# Substitutions in a nanobody directed at the LcnC peptidase domain

The target was the peptidase C39 domain of LcnC, the lactococcin-A transport/processing ATP-binding protein of Lactococcus lactis subsp. lactis.

Target sequence: QVDEMDCGCAALSMILKSYGTEKSLASLRLLAGTTIEGTSALGIKKAAEILEFSVQALRTDASLFEMKNAPYPFIAHVIKDQKYPHYYVITGANKNSVFIADPDPTIKMTKLSKEAFLSEWTGISLFL

Starting nanobody, numbered sequentially rather than by an antibody scheme: QVQLQESGGGLVQPGGSLRLSCAASGFTSDDLNQSWVRQAPGEGREWVSTIFWSSGGTYYADSVEGRFTIARDNVKNTLYLLMDSLKSDDTAVYYCARNVVSGDLGVERYWGQGTQVTVSS

Folding the sequences together gives this model.
């Protein structure tokens, strides 16, 4: 849907805003090479680098949430509902839950159980 | 070309055990994680367990933790689900799934065809 086409750029926008950088979604789509099929993780990385952020794409697992200085916020690539590629912004975690900002405007800020998040998480994450 | 094939399902009594296998062939891309997902009649798909390639970390749904064990054999390129203390609620078609790297930073997800597990007296 339209929301799925913008989720990568919306996720990036959320993180940039947390660092004090505001860019329109239109600008981010242009920098990321967004198409009607969405925004790739490579496109997100390239857009952030043009805006002078250092971005690392890593293969991660749940041991990330055990770190004392985990690098929140970061972008997680997921397969939502076992079917739809999507991006979440991960803002924190506690023992049982992962806190997310979902670019889908009908969901926004929520928490998932760690089991629910792990069921969807591909392991690809982007750190700015 | 790329194929995931489950086996080991069947009819078992409550309290019994089964081992499911998922043989993989044709994969040339790096593995990210492998999972078991099940679907009971008239219900949506339910995540069961995942093993991550990089760390070997294993994770389970609350409903199966302590009863099921996910494991992989990298030599045979086979994923397993060892199921103990089976209950009627475990009756479902069990699918294996694999997320692999596609291109630079992409991910591609593959599914098997499923194997039926039936737990009944």
């Amino acid at each position: 849907q339209v929301d799925e086409m913008d989720c990568g750029c919306a996720a990036l926008s959320m993180i940039l805003k947390s660092y004090g950088t505001e860019k329109s979604l239109a600008s981010l789509r242009l920098l990321a090479g967004t198409t009607i099929e969405g925004t790739s993780a490579l496109g997100i990385k390239k857009a952030a680098e043009i805006l002078e952020f250092s971005v690392q794409a890593l293969r991660t697992d749940a041991s990330l949430f055990e770190m004392k200085n985990a690098p929140y916020p970061f972008i997680a690539h997921v397969i939502k509902d076992q079917k739809y590629p999507h991006y979440y912004v991960i803002t924190g975690a506690n023992k049982n839950s992962v806190f997310i900002a979902d670019p889908d405007p009908t969901i926004k800020m929520t928490k998932l159980s760690k089991e629910a998040f792990l069921s969807e998480w591909t392991g690809i994450s982007l750190f700015l | 070309q790329v194929q995931l094939q489950e086996s080991g399902g069947g009819l078992v009594q409550p309290g019994g055990s089964l081992r499911l296998s998922c043989a993989a062939s044709g994969f040339t891309s790096d593995d990210l994680n492998q999972s078991w997902v099940r679907q009971a009649p008239g219900e949506g798909r339910e995540w069961v367990s995942t093993i991550f390639w990089s760390s070997g970390g294993t994770y389970y749904a609350d409903s199966v933790e302590g009863r099921f064990t996910i494991a992989r054999d990298n030599v045979k390129n086979t994923l397993y689900l060892l199921m103990d203390s089976l209950k009627s609620d475990d009756t479902a078609v069990y699918y294996c799934a694999r997320n692999v790297v596609s291109g630079d930073l992409g991910v591609e997800r593959y599914w098997g065809q499923g194997t039926q597990v039936t737990v009944s007296s």

All structures and binding effects described here were computed, and none was measured.

## The CDR3 loop

The first mutant combined N99F and L105F in the binder's CDR3. The starting design had no reliable pose, so neither Asn99 nor Leu105 had assignable contacts. The binder with both phenylalanines was predicted to be a weaker hit than the starting design, which remained the incumbent, or best design so far. The mutant also lacked a reliable pose, leaving the decline unexplained.

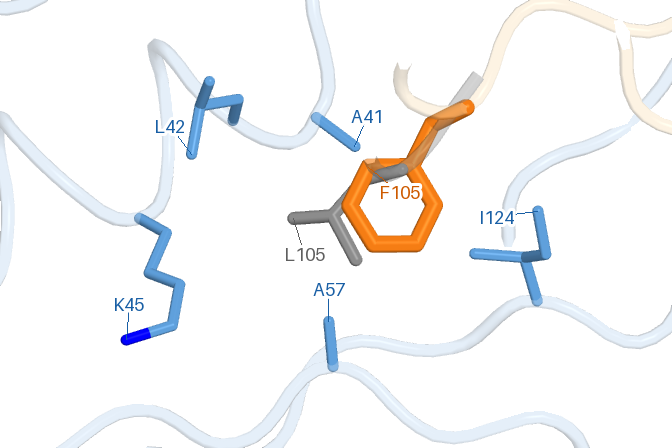
Binder substitution L105F, with the old side chain in gray, the new one in orange and target residues including Leu42, Ala57 and Ile124 in blue. Dashes in these pictures mark polar contacts in a single prediction; only those that persist from model to model count as bonds in the text.

The second mutant paired N99Y with L105F, replacing the same two residues. It was classified as affinity-reducing in the prediction. Again no dependable pose emerged, so offering a hydroxyl on the ring at position 99 did not rescue the pair.

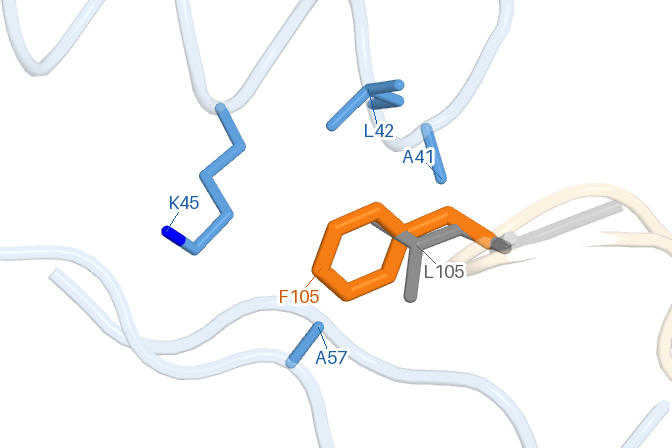
Binder substitution L105F with target Ala41, Leu42, Lys45 and Ala57.

The substitution L105W enlarged Leu105 and left Asn99 alone. With this change, binding was predicted to be better, and the mutant became the incumbent. A defined pose appeared, with Trp105 lying against the target's strand residues Ala57 and Ile124. The broad indole ring probably covered this nonpolar patch well enough to anchor the loop.

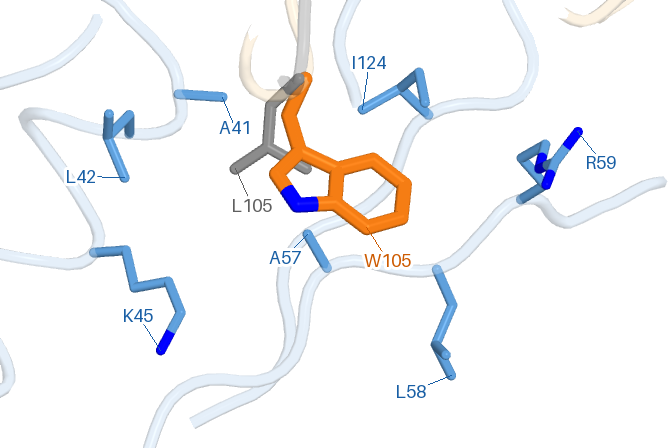
Binder substitution L105W among target residues including Leu42, Ala57 and Ile124.

## Polar positions in CDR2 and CDR1

In CDR2, S54E replaced a serine that grazed target Arg59, Thr60 and Asp61. The resulting binder was a weaker predicted hit than the incumbent. It could not be placed with confidence, so contacts offered no explanation, although a glutamate here might have been repelled by target Asp61 as well as attracted by Arg59.

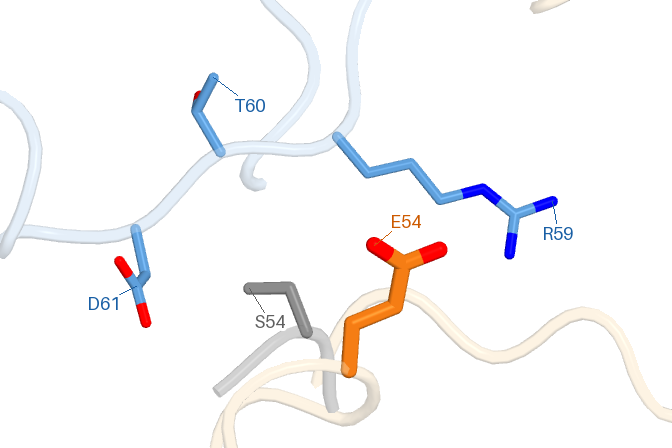
Binder substitution S54E with target Arg59, Thr60 and Asp61.

In CDR1, N33K replaced an asparagine that hydrogen-bonded to the backbone of target Trp121 and Thr122. The computed classification was affinity-reducing. The pose became uncertain, plausibly because a long, charged lysine could not reproduce the geometry of a short amide against the main chain.

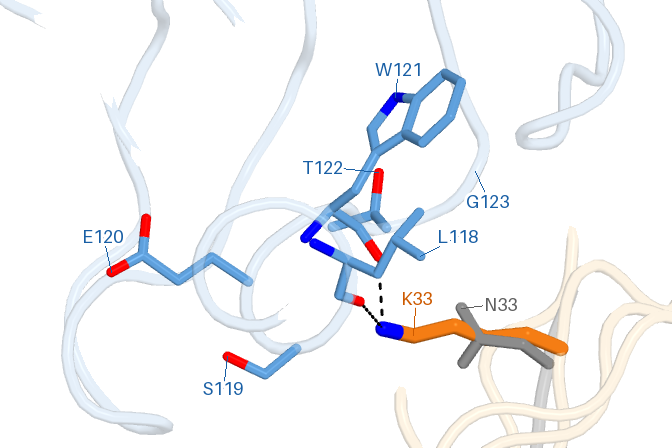
Binder substitution N33K with the target segment from Leu118 to Gly123.

## CDR3 and its partner loops

The next mutant carried W105F and R109I in CDR3. Trp105 had rested on target Ala57 and Ile124, while Arg109 lay along target Ile79 and hydrogen-bonded to Gln82. With both substitutions, binding was expected to be far poorer. No trustworthy pose remained. Isoleucine cannot form a side-chain hydrogen bond and phenylalanine offers less surface than tryptophan, so either could have contributed.

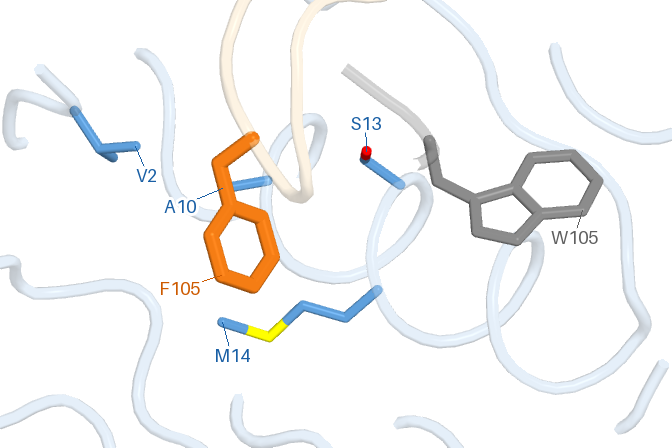
Binder substitution W105F, with the old binder superimposed on the new pose, beside target Val2, Ala10, Ser13 and Met14.

G103E and W105L replaced a glycine without lasting target contacts and the tryptophan on target Ala57 and Ile124. This binder was predicted to be a comparable hit to the incumbent, which was retained. Leu105 met the target's helical Leu42 instead, and Glu103 found no stable partner. Binder Asp104 lost its contact with Leu42, and binder Asp62 its backbone hydrogen bond to target Glu115. Since this mutant differed from the starting design only by G103E, the glutamate apparently made up for the smaller leucine, perhaps by restricting the loop's flexibility.

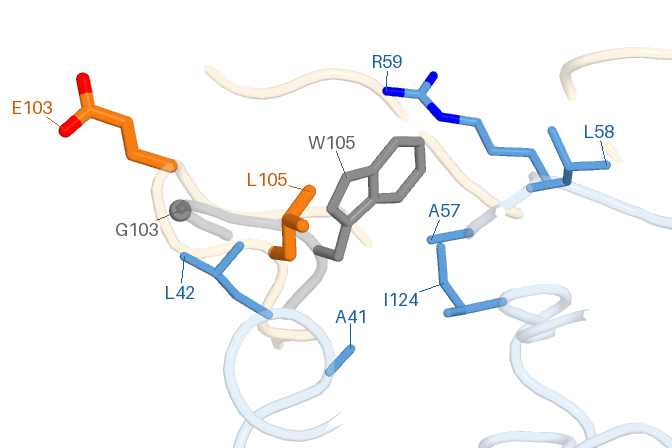
Binder substitutions W105L and G103E with target residues including Leu42, Ala57 and Ile124.

S54E was then combined with G106R in CDR3. Ser54 had brushed target Arg59, Thr60 and Asp61, whereas Gly106 had no persistent contact. The mutant was predicted to be affinity-enhancing, and both substitutions were carried forward. Glu54 only grazed target Arg59, and Arg106 had no regular partner. Elsewhere, binder Tyr59 gained a hydrogen bond to the backbone of target Ala62, and binder Val107 left target Thr122. Because S54E alone had been unfavorable, the gain appeared to depend on Arg106, possibly through loop shape or charge balance.

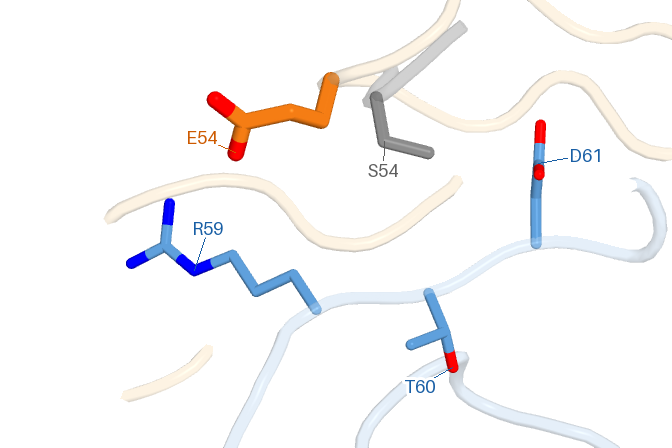
Binder substitution S54E beside target Arg59, Thr60 and Asp61.

W105F was next made alone, replacing the indole that covered target Ala57 and Ile124. With this substitution, modelled binding was poorer. Phe105 kept both partners and added target Ala41. Binder Asp31, Ala61 and Val107 gained contacts with target Arg59, Glu115 and Thr122, respectively. However, binder Asp30 lost its salt bridge to target Arg59, and binder Tyr59 its hydrogen bond to target Ala62. The smaller ring may have shifted the binder at the expense of these polar interactions.

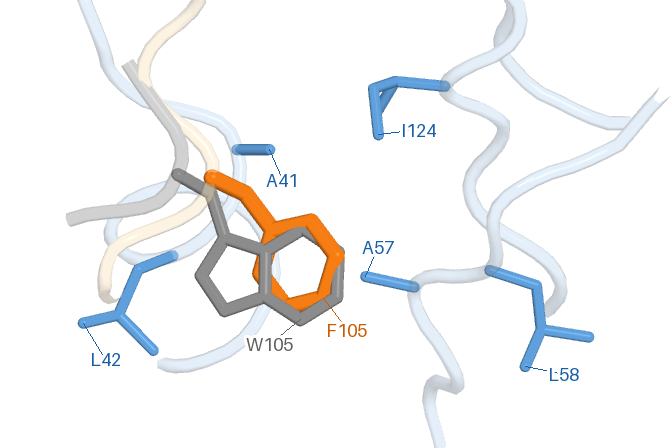
Binder substitution W105F with target residues including Ala41, Ala57 and Ile124.

Another mutant joined N33K with G103E. Asn33 had bonded to the backbone of target Trp121 and Thr122, and Gly103 had no consistent partner. The binder was predicted to be a far weaker hit than the incumbent. Its pose was unresolved, as with N33K alone, which made the lysine the likelier cause without excluding a contribution from Glu103.

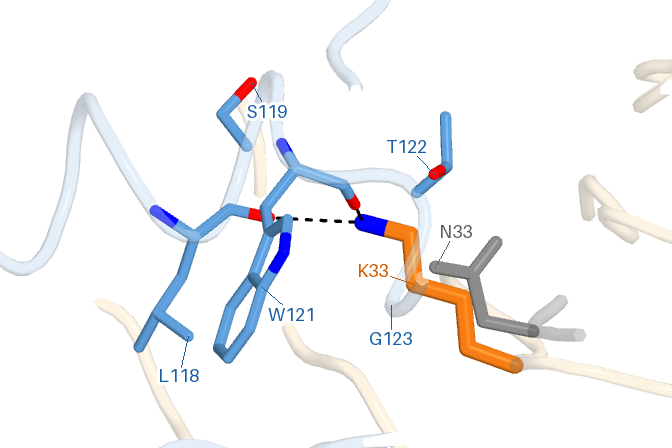
Binder substitution N33K with target residues including Trp121, Thr122 and Gly123.

## The CDR2 and CDR3 surfaces

W53I in CDR2 and E108K in CDR3 replaced two residues with no sustained target contact. The prediction classed this mutant as affinity-enhancing, and it became the incumbent. Neither new side chain engaged the target steadily, but binder Arg106 now rested against target Ser40. The benefit was probably indirect, and could not be apportioned between removing a bulky ring and reversing a charge.

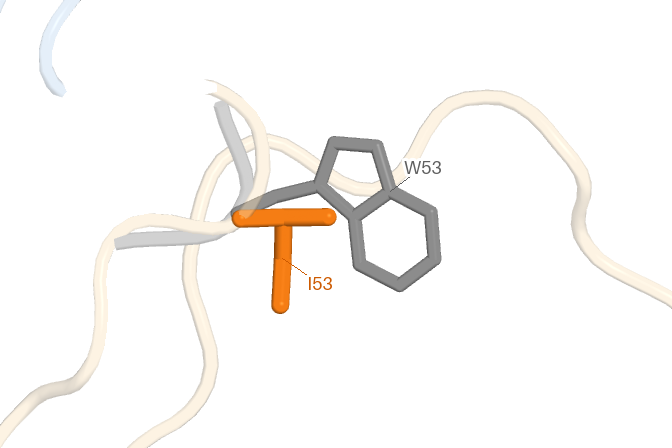
Binder substitution W53I, with no target residue near enough to be drawn.

S55E and Y59L altered two CDR2 residues that both hydrogen-bonded to target Asp61. Tyr59 also lay against target Asp61, Ala62 and Leu118 and bonded to the Ala62 backbone. With these substitutions, binding was expected to be far poorer. The mutant had no credible pose. Both hydroxyl donors were gone and a negative charge had been introduced near an aspartate, and either change could have destabilized the site.

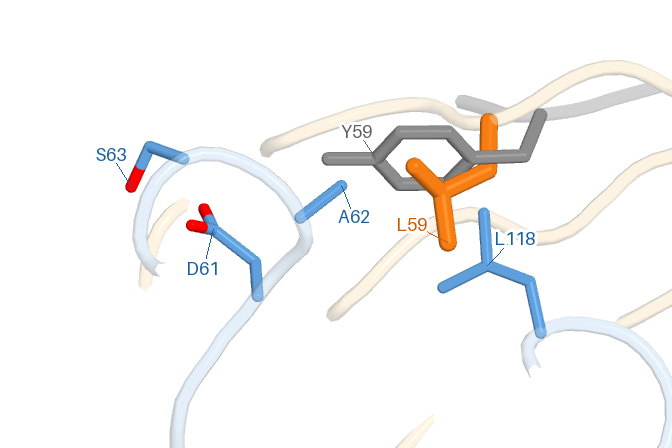
Binder substitution Y59L with target Asp61, Ala62, Ser63 and Leu118.

G103E and W105L were then made on the newer incumbent, where Gly103 still lacked a steady partner and Trp105 touched target Leu42, Ala57 and Ile124. This binder was a comparable predicted hit and was not adopted. Leu105 contacted target Ala41 and Leu42, and Glu103 skimmed Leu42. Binder Asp30 gained packing against target Arg59, and binder Asp104 a backbone hydrogen bond to target Ser40. These additions may have offset the lost strand contacts.

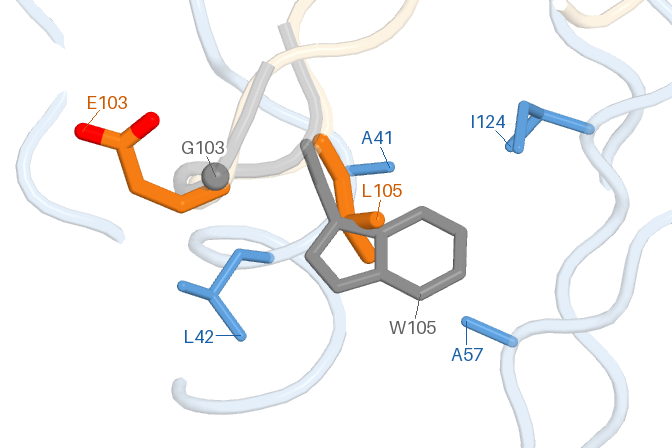
Binder substitutions W105L and G103E with target Ala41, Leu42, Ala57 and Ile124.

Y59K and R106H replaced the tyrosine that engaged target Asp61, Ala62 and Leu118 and the arginine that touched target Ser40. The mutant was computed to be strongly affinity-reducing. It could not be positioned reliably. Lysine might in principle pair with target Asp61, but probably could not replace the ring's packing, although R106H may also have contributed.

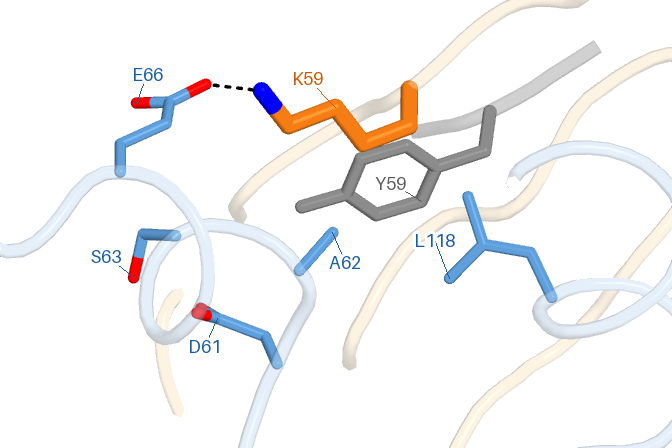
Binder substitution Y59K with target residues including Asp61, Ala62 and Leu118.

## The assembled interface

The best design carried W53I, S54E, L105W, G106R and E108K. It was predicted to bind far better than the starting nanobody, with moderate confidence in its interface.

Final sequence: QVQLQESGGGLVQPGGSLRLSCAASGFTSDDLNQSWVRQAPGEGREWVSTIFIESGGTYYADSVEGRFTIARDNVKNTLYLLMDSLKSDDTAVYYCARNVVSGDWRVKRYWGQGTQVTVSS

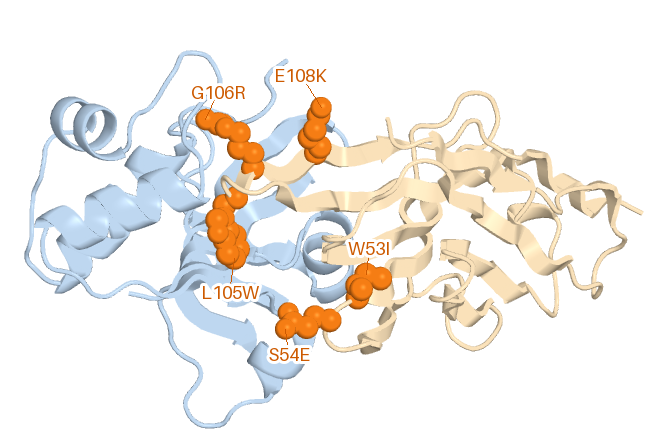
The final complex, with the target in pale blue, the binder in pale orange and side chains that differ from the start as orange spheres.

The predictions favored tryptophan at binder position 105, spanning target Leu42, Ala57 and Ile124. Leucine matched it only alongside Glu103. They also favored keeping the short amide of Asn33 against the target backbone, and the hydroxyls of Ser55 and aromatic Tyr59 at target Asp61. Arg109 appeared suited to target Ile79 and Gln82, although positions 55, 59 and 109 were changed only in double mutants.

Other modelled contacts were never varied directly, including binder Asp30 with target Arg59, and binder Trp47 and Phe52 around target Leu118. At the periphery, the predictions favored Arg106 with Glu54, and Ile53 with Lys108, despite little direct contact. They disfavored phenylalanine at 105, lysine at 33, Glu54 without Arg106, and every tested combination that removed Tyr59 or Arg109.